# A nanobody against a RelE/ParE family toxin

The target is a RelE/ParE family toxin from a type II toxin-antitoxin system of an unclassified Aureispira, possibly just one domain of the protein. The site is mostly helical, with hydrophobic and acidic side chains, and also includes a strand and a loop. All structures and binding effects here are computed estimates, still unconfirmed by experiment.

Target sequence: MAKVTVKYSTRALNDLEEIEEYYNQYPSSKQMGQIFQQVEGLKVQPLRGRPIPELKDDKNIRHVNAGNYRVIYHVIAEYLLMILRVFHVRRQLNPNDDLDFNN

Starting nanobody: QVQLVETGGGLVQAGGSLRLSCATSGFTLEYSRGGWYRQAPGKERELVASISLLDRTKYADSVKGRFTISRDNAKNTISLEMNSLKPDDTAVYYCNIKDLLRGARSNWGQGTQVTVSS

Residues are numbered sequentially along each chain, without an antibody numbering scheme. Every substitution is in the binder, and each variant is compared with the baseline, the best design so far.

## CDR2 and the helix bearing target L13

Following S52->G, the target is predicted to be bound far better. Neither residue makes steady contact, but binder L53 now packs against target Y8, and binder R33 gains a salt bridge to target E17. Binder E30 also approaches the like-charged target E40. Glycine may give CDR2 room to settle, and it enters the baseline.

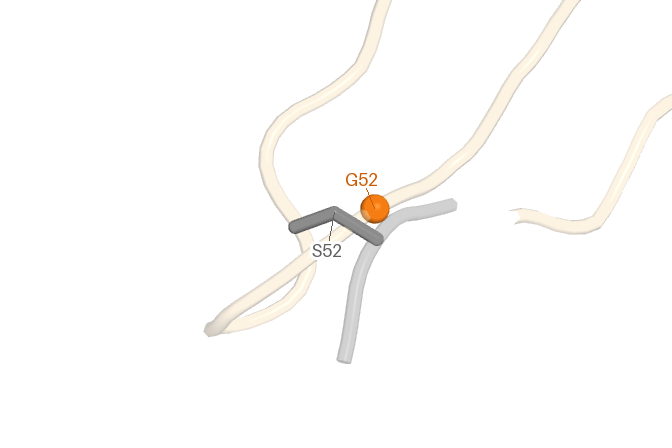
S52->G, with no target residue near enough to draw; close-ups show old side chains in gray, new in orange and target residues in blue. Throughout, dashed lines are the polar contacts of just the one model drawn; the text goes by what most predictions agree on, which may be fewer bonds.

Judged against the baseline, L54->N + L101->F improves predicted binding. In CDR2, asparagine keeps leucine's contact with target L13 but gives up target Y8. In CDR3, phenylalanine extends the packing from target F36 to Q37, while binder L100 leaves F36. The broader ring may help, though neither substitution can be credited separately. Both are carried forward.

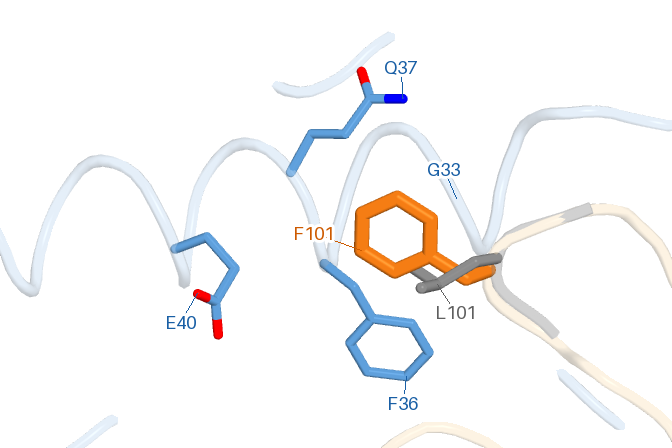
L101->F beside target G33, F36, Q37 and E40.

The R56->V variant is expected to bind more weakly than the baseline. Arginine packs against target L13 and E17, hydrogen-bonds to N14 and forms a salt bridge with E17. Valine, short and uncharged, only grazes L13, which probably explains the loss. R56 stays.

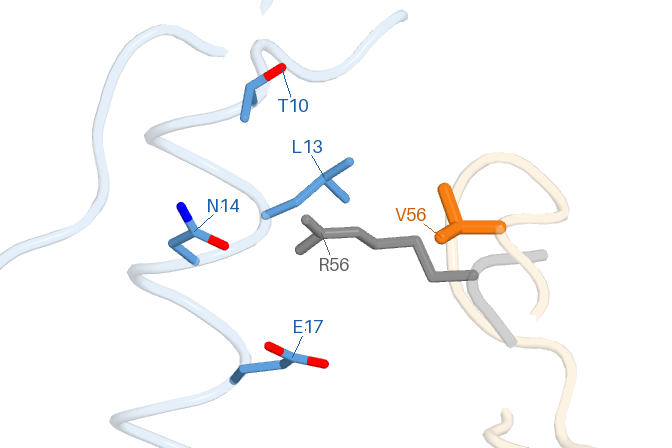
R56->V beside target T10, L13, N14 and E17.

## The loops around target F36

For Y31->Q + R102->N, the computed advantage lies heavily with the baseline. In CDR1, tyrosine packs against target F36 and E40 and hydrogen-bonds to E40, whereas glutamine merely brushes them. In CDR3, asparagine loses arginine's faint contact with target S29 and K30. The pose shifts, and binder L53 leaves target Y8, L13 and F36. Losing tyrosine is a plausible but unisolated cause, and the pair is dropped.

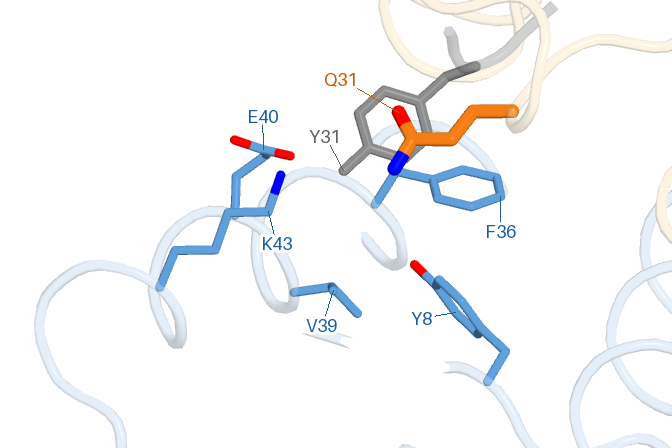
Y31->Q beside target Y8, F36, V39, E40 and K43.

Under G103->E, the modelled interface becomes weaker. Glycine in CDR3 only skims target P27 and S29. Glutamate packs against target K30 and M32 and hydrogen-bonds to the backbone of Q31, M32 and G33. However, binder A104 loses its backbone hydrogen bond to target P27. That loss, or the cost of partly burying a charge, may outweigh the gains. Glycine stays.

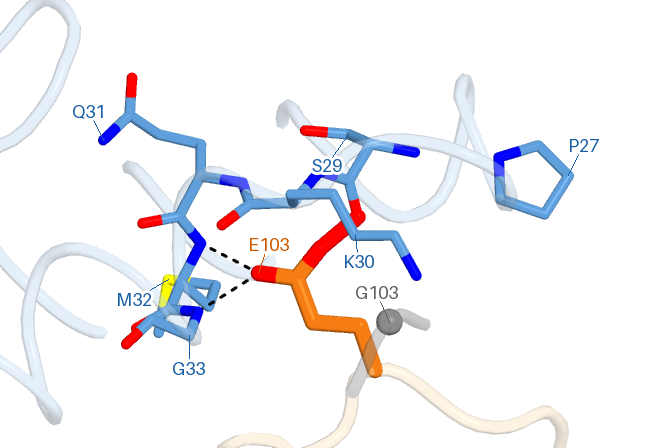
G103->E beside target P27 and S29 through G33.

Following L53->Y + F101->L, the target is predicted to be bound less well. Leucine 53 in CDR2 nestles among target Y8, L13, L16 and F36. Tyrosine hydrogen-bonds to Y8 and packs against Y8 and F36, but abandons both target leucines. Leucine at binder position 101 loses target Q37. Reduced packing at either position could contribute, and neither substitution is kept.

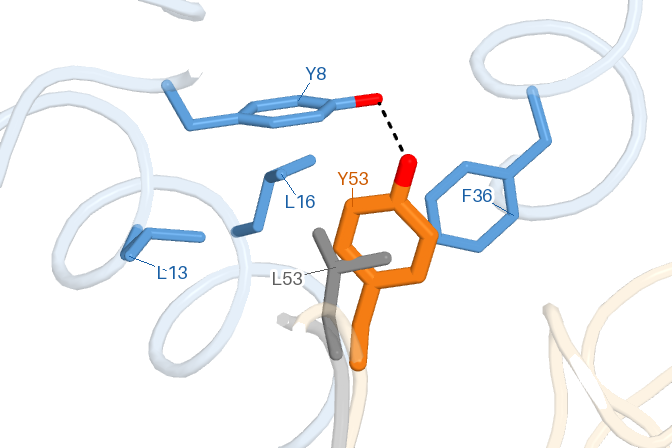
L53->Y beside target Y8, L13, L16 and F36.

Judged against the baseline, Y31->F + F101->Y greatly diminishes predicted binding. Lacking a hydroxyl, binder F31 loses target E40 and lies against Y8 and F36. Binder Y101 takes up hydrogen bonding to E40, but the pose shifts and binder L53 leaves target Y8 and F36. Supplying the bond from another loop apparently does not compensate, so the baseline stands.

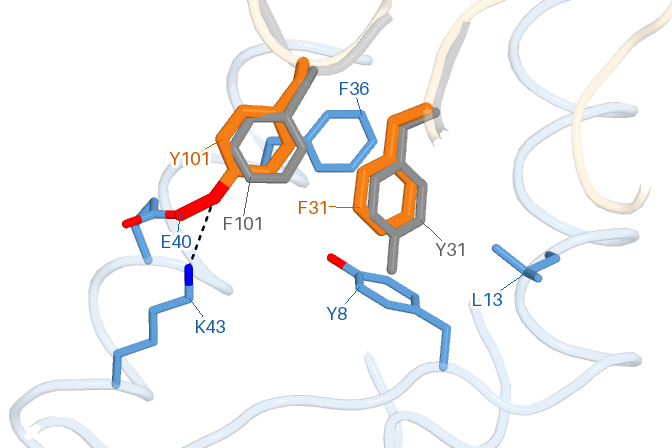
Y31->F + F101->Y beside target Y8, L13, F36, E40 and K43, with the old binder laid onto the new pose.

The Y31->W + G103->N variant is expected to be a weaker binder than the baseline. Tryptophan packs against target Y8, L13 and F36 and loses the bond to E40, while asparagine meets target K30 and G33. The pose shifts, and binder L53 loses the very residues tryptophan now touches, suggesting that the large ring displaces it. The pair is dropped.

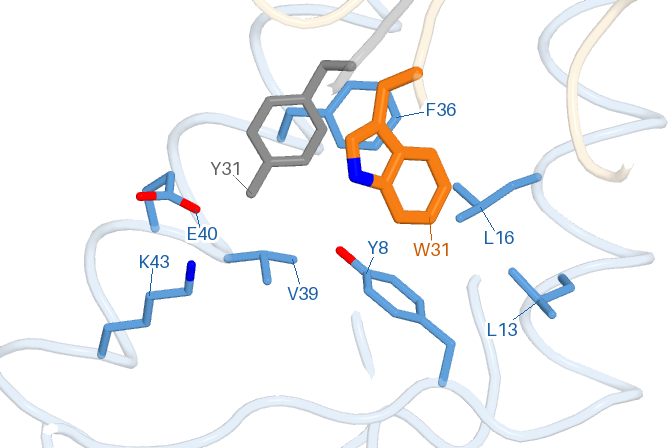
Y31->W beside target Y8, L13, L16, F36, V39, E40 and K43.

With E30->L + F101->Y, the predicted advantage goes to the baseline. Leucine in CDR1 removes a like charge near target E40 and makes only a glancing contact there, but it also forfeits the salt bridge to target K43. Tyrosine preserves phenylalanine's packing against target F36 and Q37. The salt bridge may outweigh the repulsion, although the added hydroxyl could also carry a cost. Neither is kept.

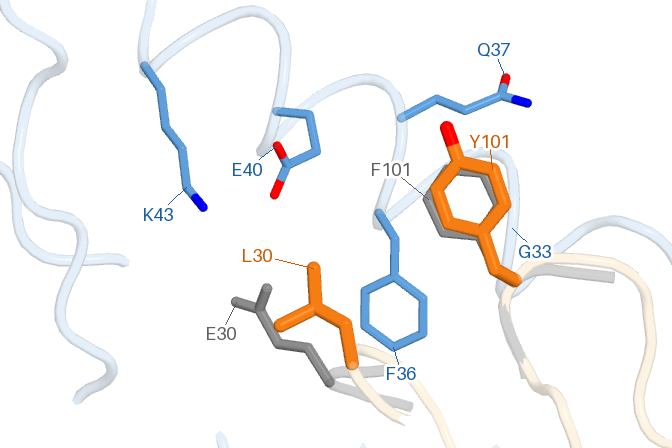
E30->L + F101->Y beside target G33, F36, Q37, E40 and K43.

Under K98->R + F101->H, both in CDR3, the modelled interface becomes much weaker. Arginine keeps lysine's hydrogen bond to target N24 and adds a salt bridge to E20. Histidine retains target F36 but loses Q37. A smaller, more polar ring may suit this surface poorly, though the contacts hardly explain so large a loss. The baseline is unchanged.

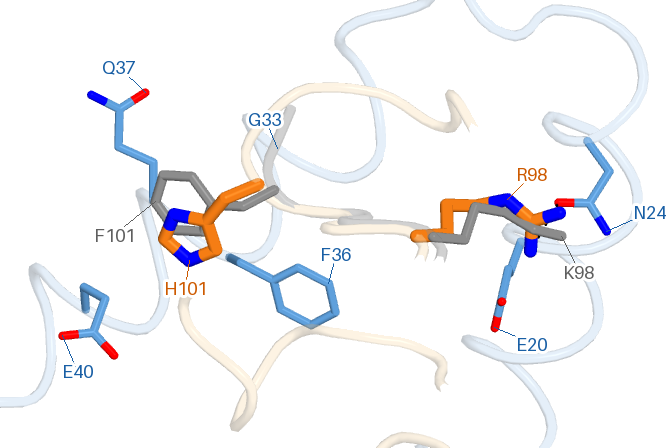
K98->R + F101->H beside target E20, N24, G33, F36, Q37 and E40.

## Binder position 53 and the hydrophobic patch

Following L53->I, the target is predicted to be bound far worse, and the variant cannot be placed reliably. Leucine's fit among target Y8, L13, L16 and F36 may depend on shape, since isoleucine is the same size but branches nearer the backbone. Leucine stays.

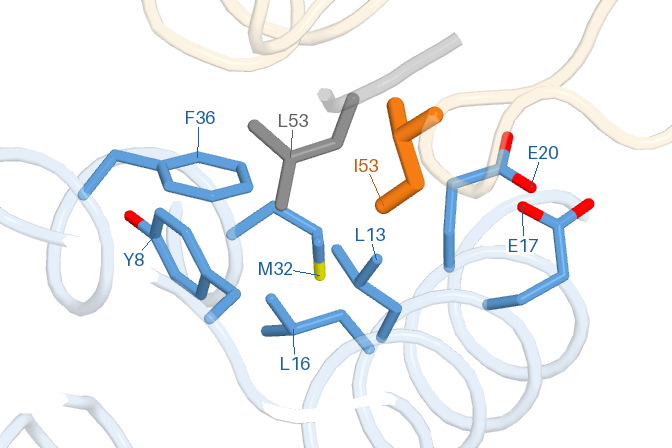
L53->I beside target Y8, L13, L16, E17, E20, M32 and F36.

Judged against the baseline, L53->Y alone sharply diminishes predicted binding. The pose is again too uncertain to assign contacts. Tyrosine may be too bulky for leucine's place, though why it fares less badly alongside F101->L is unclear. It is not kept.

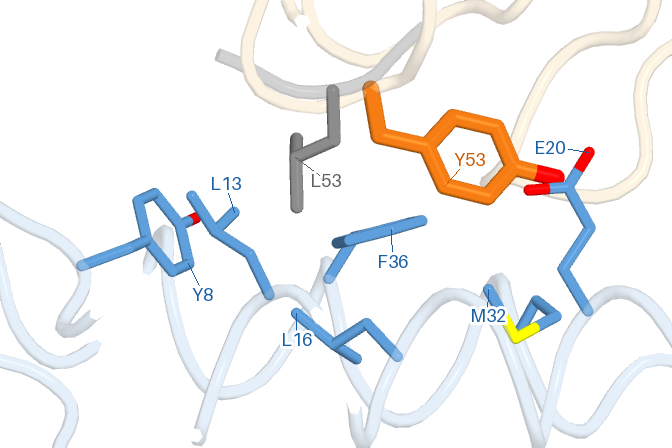
L53->Y beside target Y8, L13, L16, E20, M32 and F36, with the variant laid onto the earlier pose.

## Arginines in CDR3 and CDR1

The R105->F variant is expected to bind more weakly than the baseline. Arginine only brushes target P27, and phenylalanine has no steady partner. Yet binder L100 loses its packing against target M32 and its backbone bond to G33, and binder A104 loses its backbone bond to target P27. Arginine may help shape CDR3, and it stays.

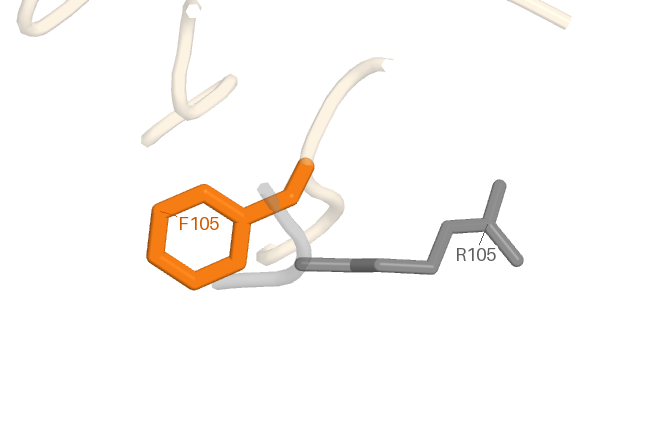
R105->F, with the old binder laid onto the new pose and no target residue near enough to draw.

For R33->G, the computed comparison strongly favors the baseline. Arginine in CDR1 packs against target E20 and forms a salt bridge with it, and glycine can do neither. Binder A104 also loses its backbone bond to target P27. The charge pair appears to be an anchor, and R33 is retained.

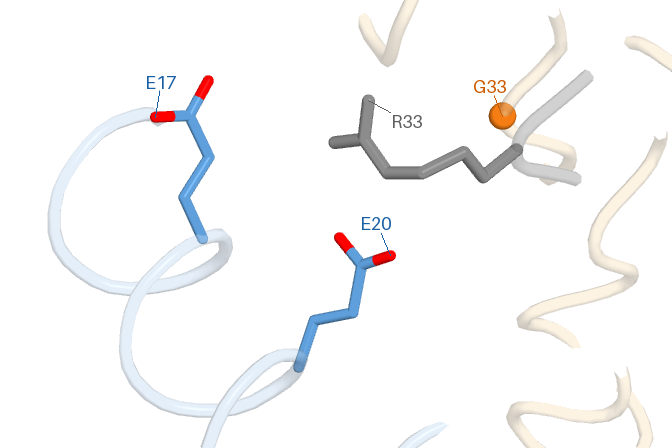
R33->G beside target E17 and E20.

## Backbone and side-chain contacts in CDR3 and CDR2

Under A104->G, the modelled interface becomes stronger. Glycine in CDR3 gives up alanine's packing against target P27 but preserves the backbone hydrogen bond to it. The contacts do not explain the gain, though a more flexible backbone might make that bond with less strain. G104 joins the baseline.

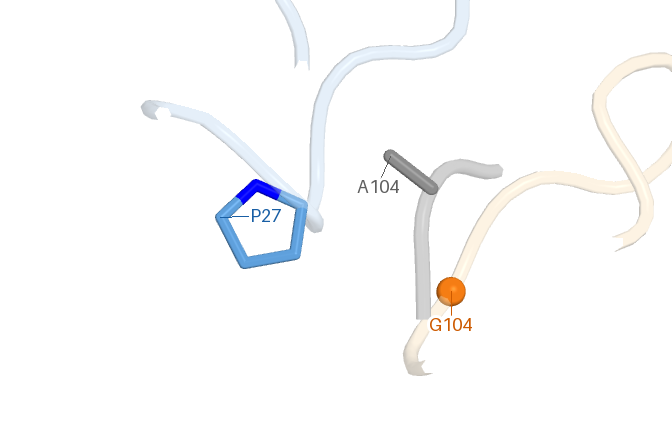
A104->G beside target P27, with the old binder laid onto the new pose.

Following L100->Y, the target is predicted to be bound about as well as before. Tyrosine keeps this CDR3 position's packing against target E20, M32 and F36 and adds a hydrogen bond to E20. However, backbone-mediated bonds from binder positions 100, 102 and 104 to target G33, K30 and P27 disappear. Gains and losses seem to cancel, and leucine stays.

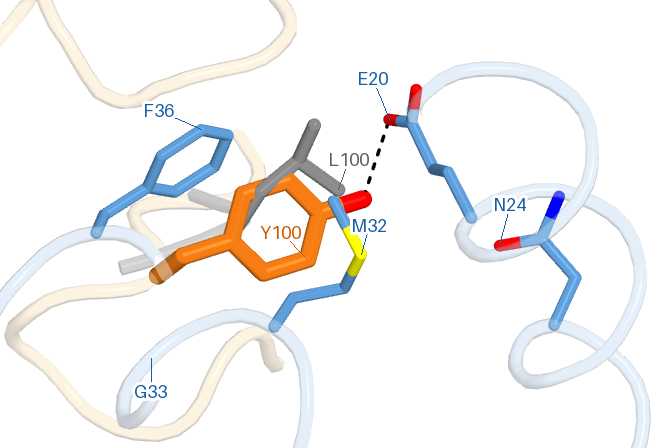
L100->Y beside target E20, N24, M32, G33 and F36.

Judged against the baseline, G52->S greatly reduces predicted binding. The restored serine in CDR2 only grazes target E17, while binder L100 loses its backbone bond to target G33. Even a small side chain here seems to disturb the wider fit, so glycine stays.

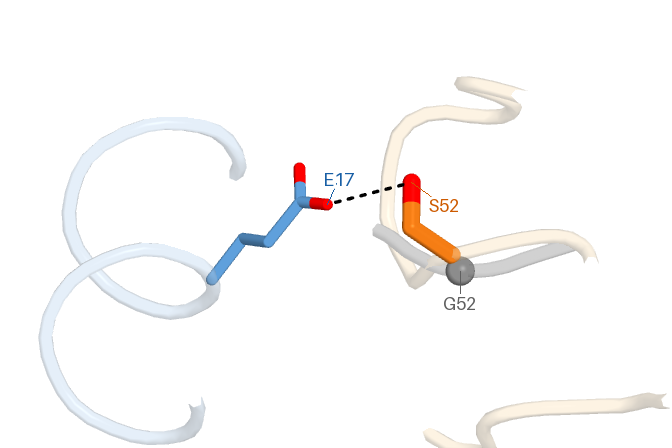
G52->S beside target E17, with the old binder laid onto the new pose.

## What the target asks of a binder

The best design carries S52->G + L54->N + L101->F + A104->G. It is predicted to bind far better than the starting nanobody, with a confidently modelled interface.

Final nanobody: QVQLVETGGGLVQAGGSLRLSCATSGFTLEYSRGGWYRQAPGKERELVASIGLNDRTKYADSVKGRFTISRDNAKNTISLEMNSLKPDDTAVYYCNIKDLFRGGRSNWGQGTQVTVSS

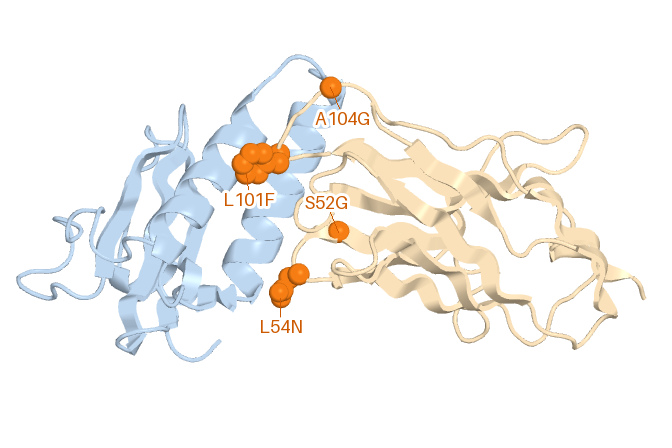
The final complex, with the target in pale blue, the binder in pale orange and the substituted side chains as orange spheres.

The predictions favor a hydrophobic center, with binder L53 among target Y8, L13, L16 and F36, and binder Y31, L100 and F101 also against F36. Position 31 appears to need both a ring and a hydroxyl for target E40, whereas position 100 tolerates tyrosine. Around this center they favor complementary charges: binder R33 for target E20, R56 for target E17 and, less certainly, E30 for target K43.

They also favor glycine at binder positions 52, 103 and 104, and a CDR3 that keeps its backbone bonds to target P27, K30 and G33. The changes to avoid are reshaping L53, removing the arginines at binder positions 33, 56 or 105, and adding side-chain contacts that displace existing packing or backbone bonds.